# Side chain by side chain: a minibinder for NPH_4353

The target is the bacterial UPF0102 protein NPH_4353.

Target sequence: MTRERLELGKQGEALAFEEITRLGYKNIVKNYRCRLGEVDLVARDGDVLVFIEIKTRKGRSTGFAKEAVNLRKQKQLSKVALNYMKQNNCNDVSARFDVVAVSMERGHPRIEVIKNAFELAYG

Starting binder: MNFKKELKKILRSSFEKSEDSFYFPKLKEDEDGEKHLFLHIVTNIKDKKKREKKTKIIQKKLKNLLKKYGVEKLFLRMVAFQ

Every structure and outcome here is a computed prediction, with no measurements behind it.

## 1. E19→I/F24→W/K26→M

In the binder's first strand, F24 nestles against target L82, M85, A95, F97 and L120, while K26 hydrogen-bonds to the target's N116 backbone. Loop residue E19 grazes target N91. After these replacements, predicted binding falls below that of the start. No reliable pose emerges to show which is responsible.

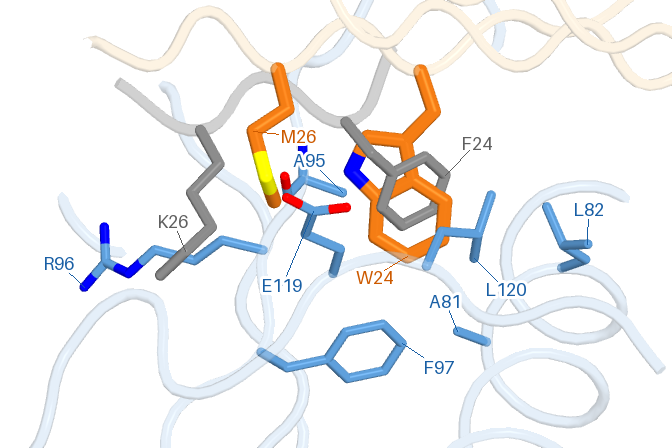
F24→W/K26→M near target L82, A95 and F97, with old side chains gray, new ones orange and target residues blue. Here and below, any dashes link polar atoms that lie close in one sampled model; the text goes by what most predictions agree on, which may be fewer bonds.

## 2. Y23→Q

First-strand Y23 rests on target D92 and S94 and pairs its backbone with V93 and A95. Glutamine is predicted to help, and is carried forward. Of those contacts only the A95 bond remains, but binder D20 gains a hydrogen bond to target N91. Removing the ring may let the neighboring loop settle better.

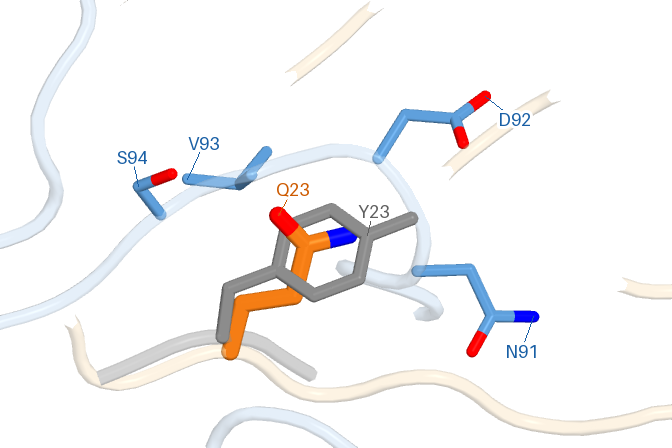
Y23→Q beside target N91, D92, V93 and S94.

## 3. F24→W/H40→Y

Binder F24 occupies the hydrophobic patch, while second-strand H40 hydrogen-bonds to target E119 and touches L120. This variant loses much of its predicted affinity and cannot be placed reliably. Both side chains grow, so crowding is plausible.

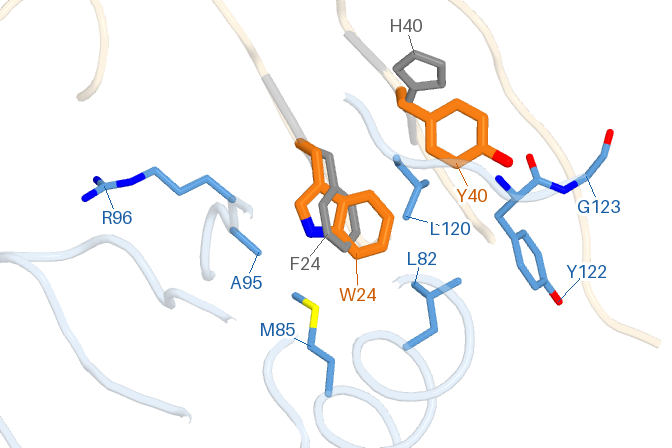
F24→W/H40→Y overlaid on the earlier pose, near target L82, L120 and Y122.

## 4. S21→R/F22→H/R77→G

The binder's S21 backbone, in a loop, bonds to target N91. First-strand F22 lies against target L82, M85, K86, C90 and N91, and third-strand R77 bonds to the target's Y122 backbone. The modelled complex seems far more loosely bound, with no dependable pose. Both a more polar ring and the missing arginine could contribute.

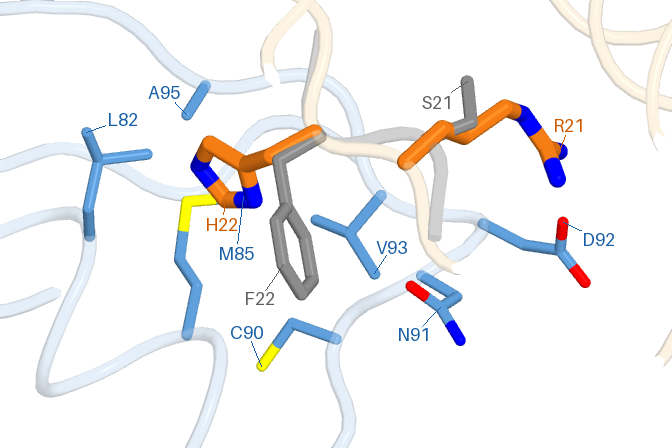
S21→R/F22→H overlaid on the earlier pose, near target M85, C90 and N91.

## 5. S21→P/F22→L/F38→K

Binder S21 and F22, both touching target N91, change alongside second-strand F38, which leans on target E119. Compared with the best design so far, predicted affinity rises, and all three replacements stay.

K38 forms a salt bridge with target E119, plausibly suiting that acid better than a nonpolar ring does. L22 retains most of the old packing, while P21 only brushes N91. Binder Q23 and N44 gain hydrogen bonds to the target's N91 backbone and K86, respectively. The individual contributions remain unresolved.

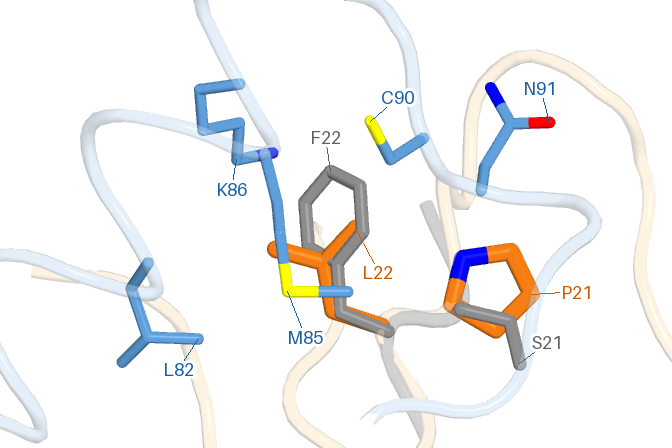
S21→P/F22→L beside target L82, M85, K86 and N91.

## 6. D20→G

The binder's loop residue D20 forms a salt bridge with target K86 and a hydrogen bond with N91. Predicted binding drops sharply with glycine, leaving the pose uncertain. Losing those side-chain links probably unmoors the loop.

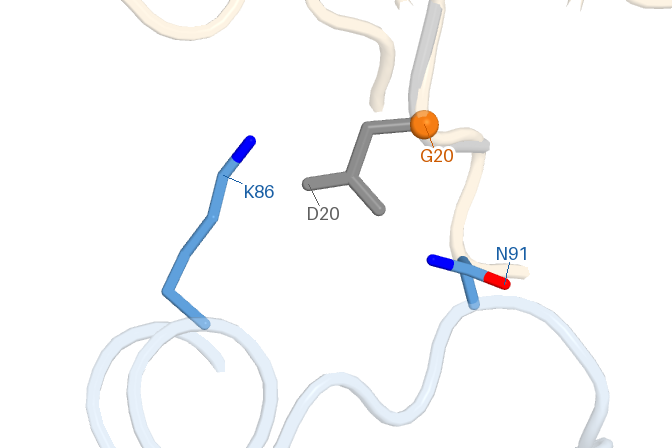
D20→G overlaid on the earlier pose, beside target K86 and N91.

## 7. K5→L/F24→L

K5, in the binder's first helix, scarcely reaches target D47, whereas F24 sits in the hydrophobic patch. The pair is predicted to be very harmful, and yields no trustworthy pose. Leucine may underfill the patch, though its effect is not isolated.

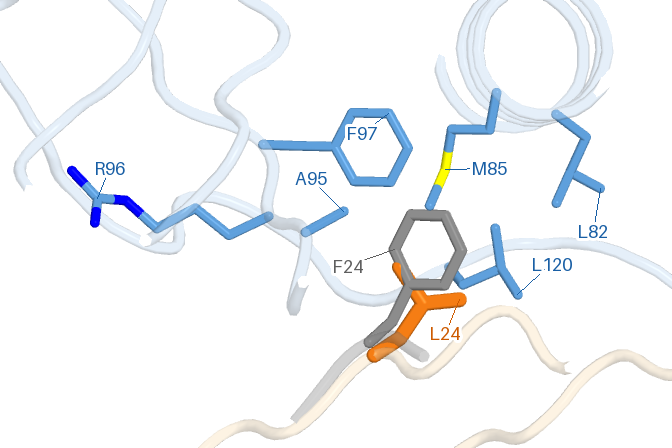
F24→L overlaid on the earlier pose, among target L82, F97 and L120.

## 8. D20→N/F24→D

Binder D20 pairs with target K86, and F24 contacts nonpolar side chains. The variant loses a great deal of computed affinity, with no clear placement. Likely costs include neutralizing a salt bridge and pushing charge into a greasy site.

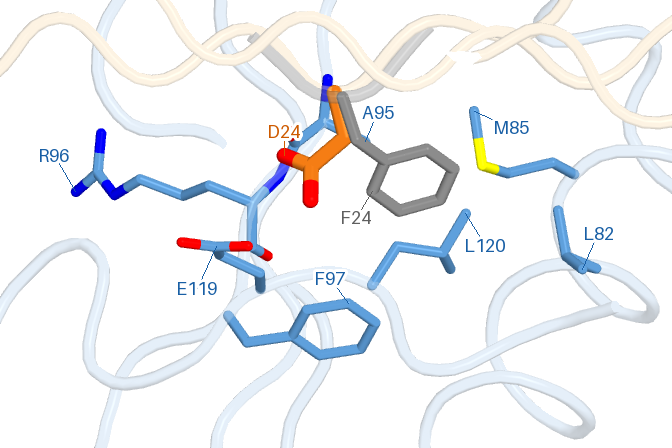
F24→D overlaid on the earlier pose, among target M85, F97 and L120.

## 9. F24→V/K38→R

Binder F24 covers the hydrophobic patch, and K38 pairs with target E119. With these replacements, the predicted complex seems much looser and its arrangement is uncertain. Arginine preserves the charge, making the small valine the likelier cause.

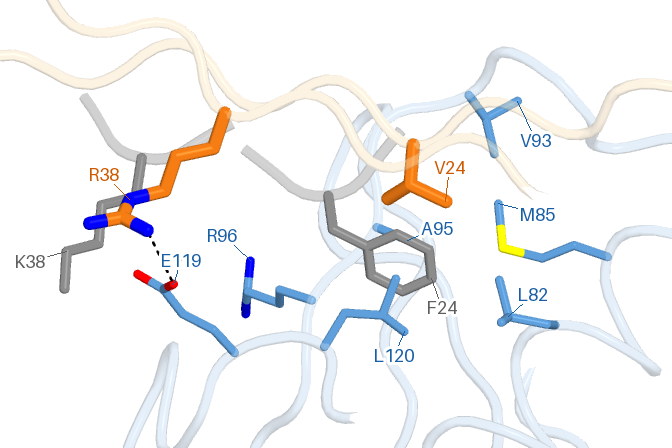
F24→V/K38→R near target L82, A95, E119 and L120.

## 10. L22→Y

Binder L22 touches target L82, M85, K86 and N91. Against the best design so far, tyrosine brings a large predicted loss of affinity and no reliable pose. Phenylalanine was accommodated here earlier, so the hydroxyl may fit poorly, or the altered loop may no longer accept a ring.

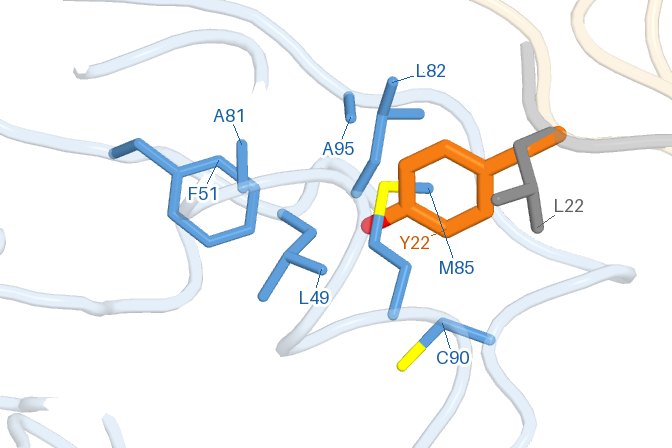
L22→Y overlaid on the earlier pose, near target L82, M85 and C90.

## 11. K38→R

Binder K38 makes a salt bridge with target E119. Predicted binding improves with arginine, which is kept. The bridge persists, and binder H40 gains a hydrogen bond to E119. Arginine's broad charged group may hold the acid where both can reach it. This also points to valine as the problem in variant 9.

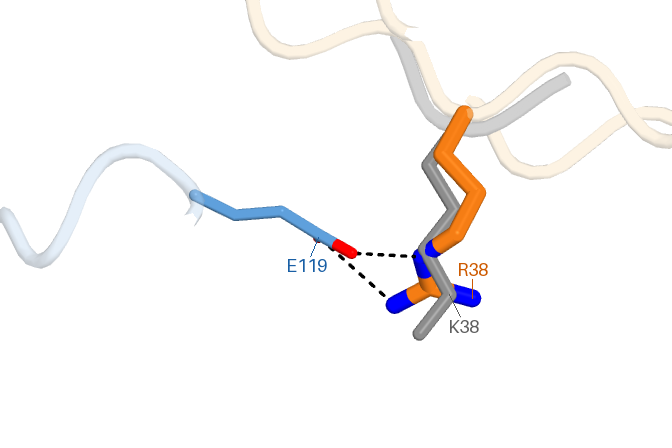
K38→R beside target E119.

## 12. Q23→Y

Binder Q23 hydrogen-bonds to the target backbone at N91 and A95. Restoring tyrosine is predicted to hurt, so glutamine stays.

Y23 adds hydrogen bonds to target D92 and V93, and binder R12 and P21 also engage D92. However, binder D20 loses its links to K86 and N91, and L22 leaves target L82. Tyrosine seems to favor an arrangement that strands the aspartate.

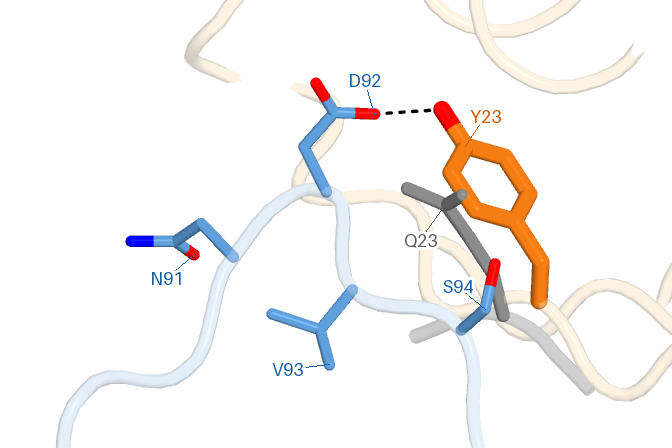
Q23→Y beside target N91, D92, V93 and S94.

## 13. Q23→I/F24→L/P25→M

Along the binder's first strand, Q23 bonds to the target backbone, F24 fills the patch and P25 rests on target S94. This variant loses much of its predicted affinity.

The pose shifts: I23 pairs with target N91 and V93, and M25 with V93 and A95, suggesting that the strand has slipped. L24 misses target L82 and F97, and binder D20, K26 and H40 lose hydrogen bonds.

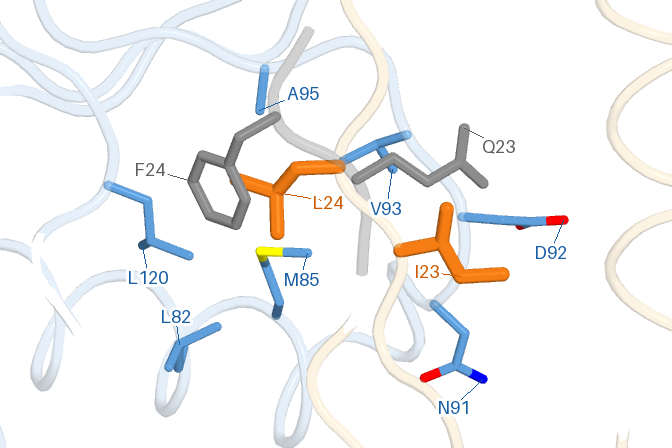
Q23→I/F24→L near target M85, N91, V93 and A95.

## 14. D20→G

With R38 now in the binder, D20 still links to target K86 and N91. With glycine, the modelled complex again seems far more loosely bound and lacks a dependable pose. The arginine apparently cannot compensate for those links.

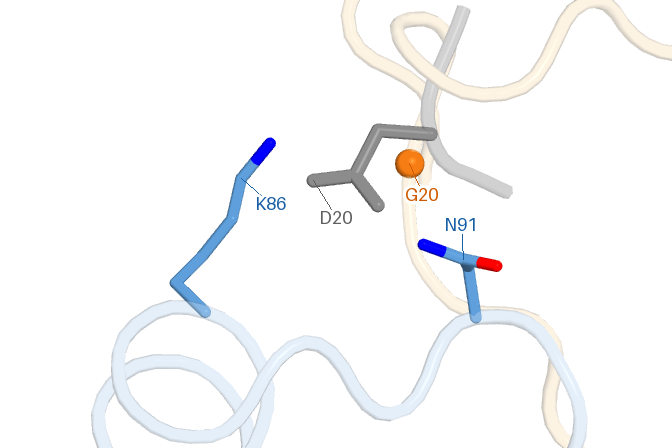
D20→G superimposed on the earlier pose, with target K86 and N91.

## 15. K8→R/D20→E/V79→G

The binder's helical K8 skims target D92, D20 holds K86 and N91, and third-strand V79 lies against target Y122. Predicted affinity falls far below that of the best design so far. With no reliable pose, both glutamate's extra length and the loss of valine's packing remain possible causes.

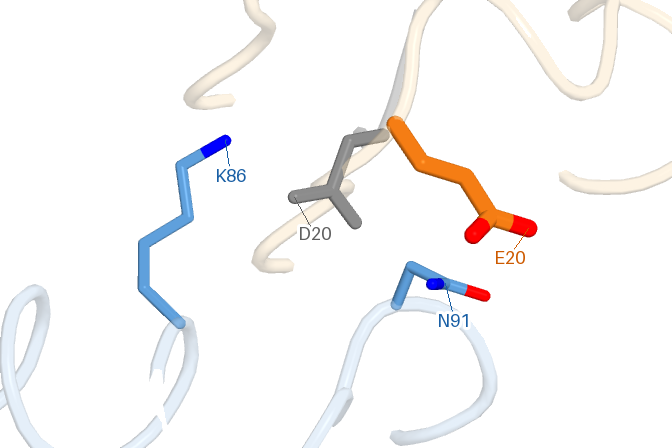
D20→E overlaid on the earlier pose, beside target K86 and N91.

## 16. F24→W

Binder F24 contacts target L82, M85, A95, F97 and L120. Predicted binding is greatly reduced by tryptophan alone, and no convincing pose forms. The larger ring probably exceeds the available space.

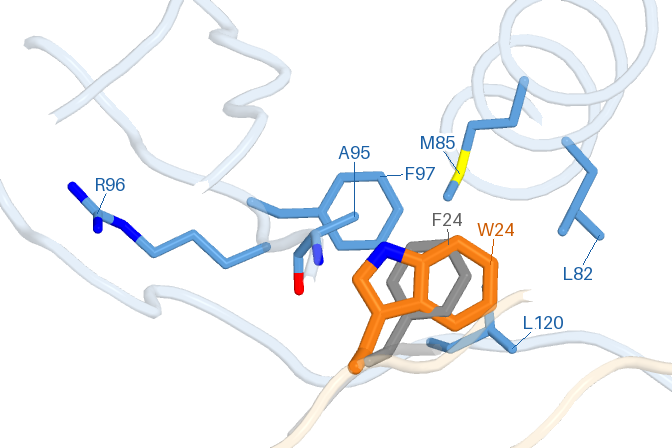
F24→W overlaid on the earlier pose, among target L82, M85, F97 and L120.

## 17. D20→G/Q23→Y

Binder D20 engages target K86 and N91, while Q23 bonds to the backbone of N91 and A95. Together the replacements are predicted to be beneficial, although each hurt alone, and both are carried forward.

Y23 lies along target D92, V93 and S94, hydrogen-bonds to D92 and pairs its backbone with V93 and A95. Binder R12 and P21 gain contacts with D92, and the K17 backbone bonds to N91. G20 hardly touches the target, and binder L22 withdraws from L82, K86 and N91.

Tyrosine had already cost D20 its partners in variant 12. Glycine may therefore remove an idle charge and let the loop bend to suit this arrangement.

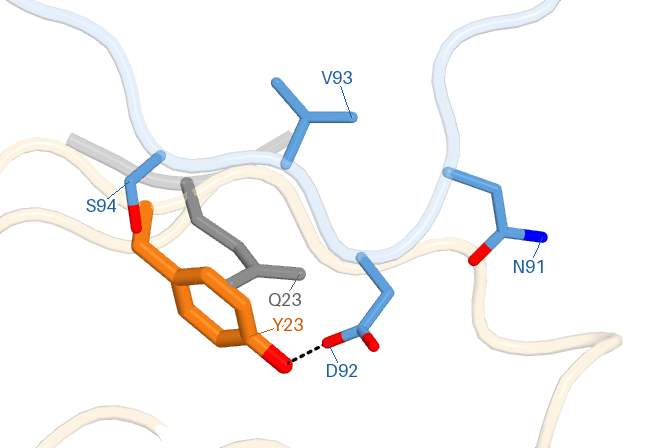
Q23→Y alongside target N91, D92, V93 and S94.

## 18. K8→H/Y23→R/P25→Y

Binder K8 and Y23 both engage target D92, and the P25 backbone bonds to target N116. The variant suffers a large loss of predicted affinity.

Yet R23 forms a salt bridge with D92, H8 and R23 bond to target S94, and Y25 keeps the N116 bond. Binder K17 loses N91 and V79 loses Y122, but the contacts do not clearly explain so steep a drop.

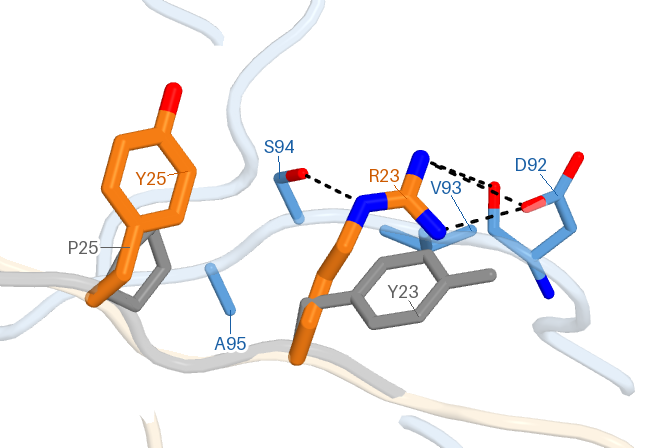
Y23→R/P25→Y beside target D92, V93, S94 and A95.

## 19. F81→L

F81, in the binder's terminal loop, touches target L82 and K86. With leucine, the modelled complex seems about as tightly bound, and phenylalanine stays. L81 retains only the L82 contact, suggesting that packing against K86 matters little here.

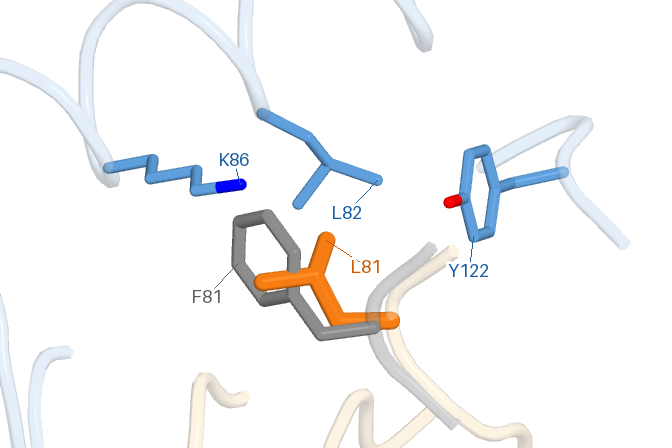
F81→L near target L82, K86 and Y122.

## What this target wants

The best design overall is variant 17, predicted to bind far better than the start. Its net replacements are D20→G/S21→P/F22→L/F38→R.

Final binder: MNFKKELKKILRSSFEKSEGPLYFPKLKEDEDGEKHLRLHIVTNIKDKKKREKKTKIIQKKLKNLLKKYGVEKLFLRMVAFQ

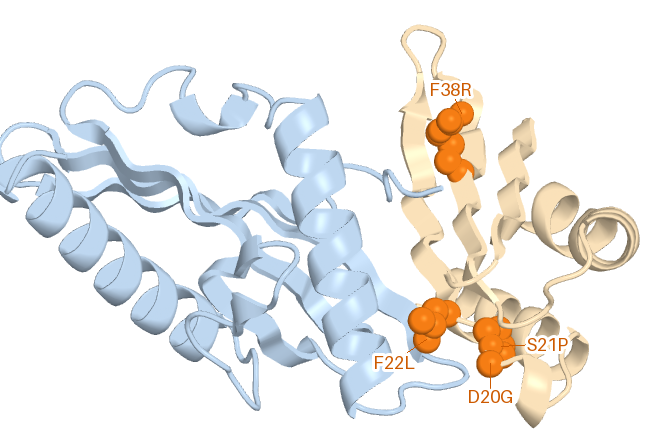
The final complex, with the target pale blue, the binder pale orange and side chains that differ from the start as orange spheres.

The predictions favor a binder strand paired with the target backbone at V93 and A95, placing F24 against L82, A95, F97 and L120. Every variant replacing that phenylalanine fares worse, though only tryptophan is tested alone. Next door, leucine at binder position 22 suits target M85 and C90, while tyrosine is best avoided.

Opposite target E119, the predictions favor a positive side chain at binder position 38, arginine over lysine, with H40 supplying a hydrogen bond. The final model also retains binder K26 against target N116, and binder V42, R77, V79 and Q82 around target Y122, although their separate contributions are untested.

Binder positions 20 and 23 are best chosen together. With glutamine at 23, the predictions favor keeping aspartate at 20 to reach target K86 and N91. With tyrosine at 23, they favor glycine at 20 and contacts centered on target D92. The glycine and tyrosine pairing has the stronger predicted binding, and switching only half of it is the thing to avoid.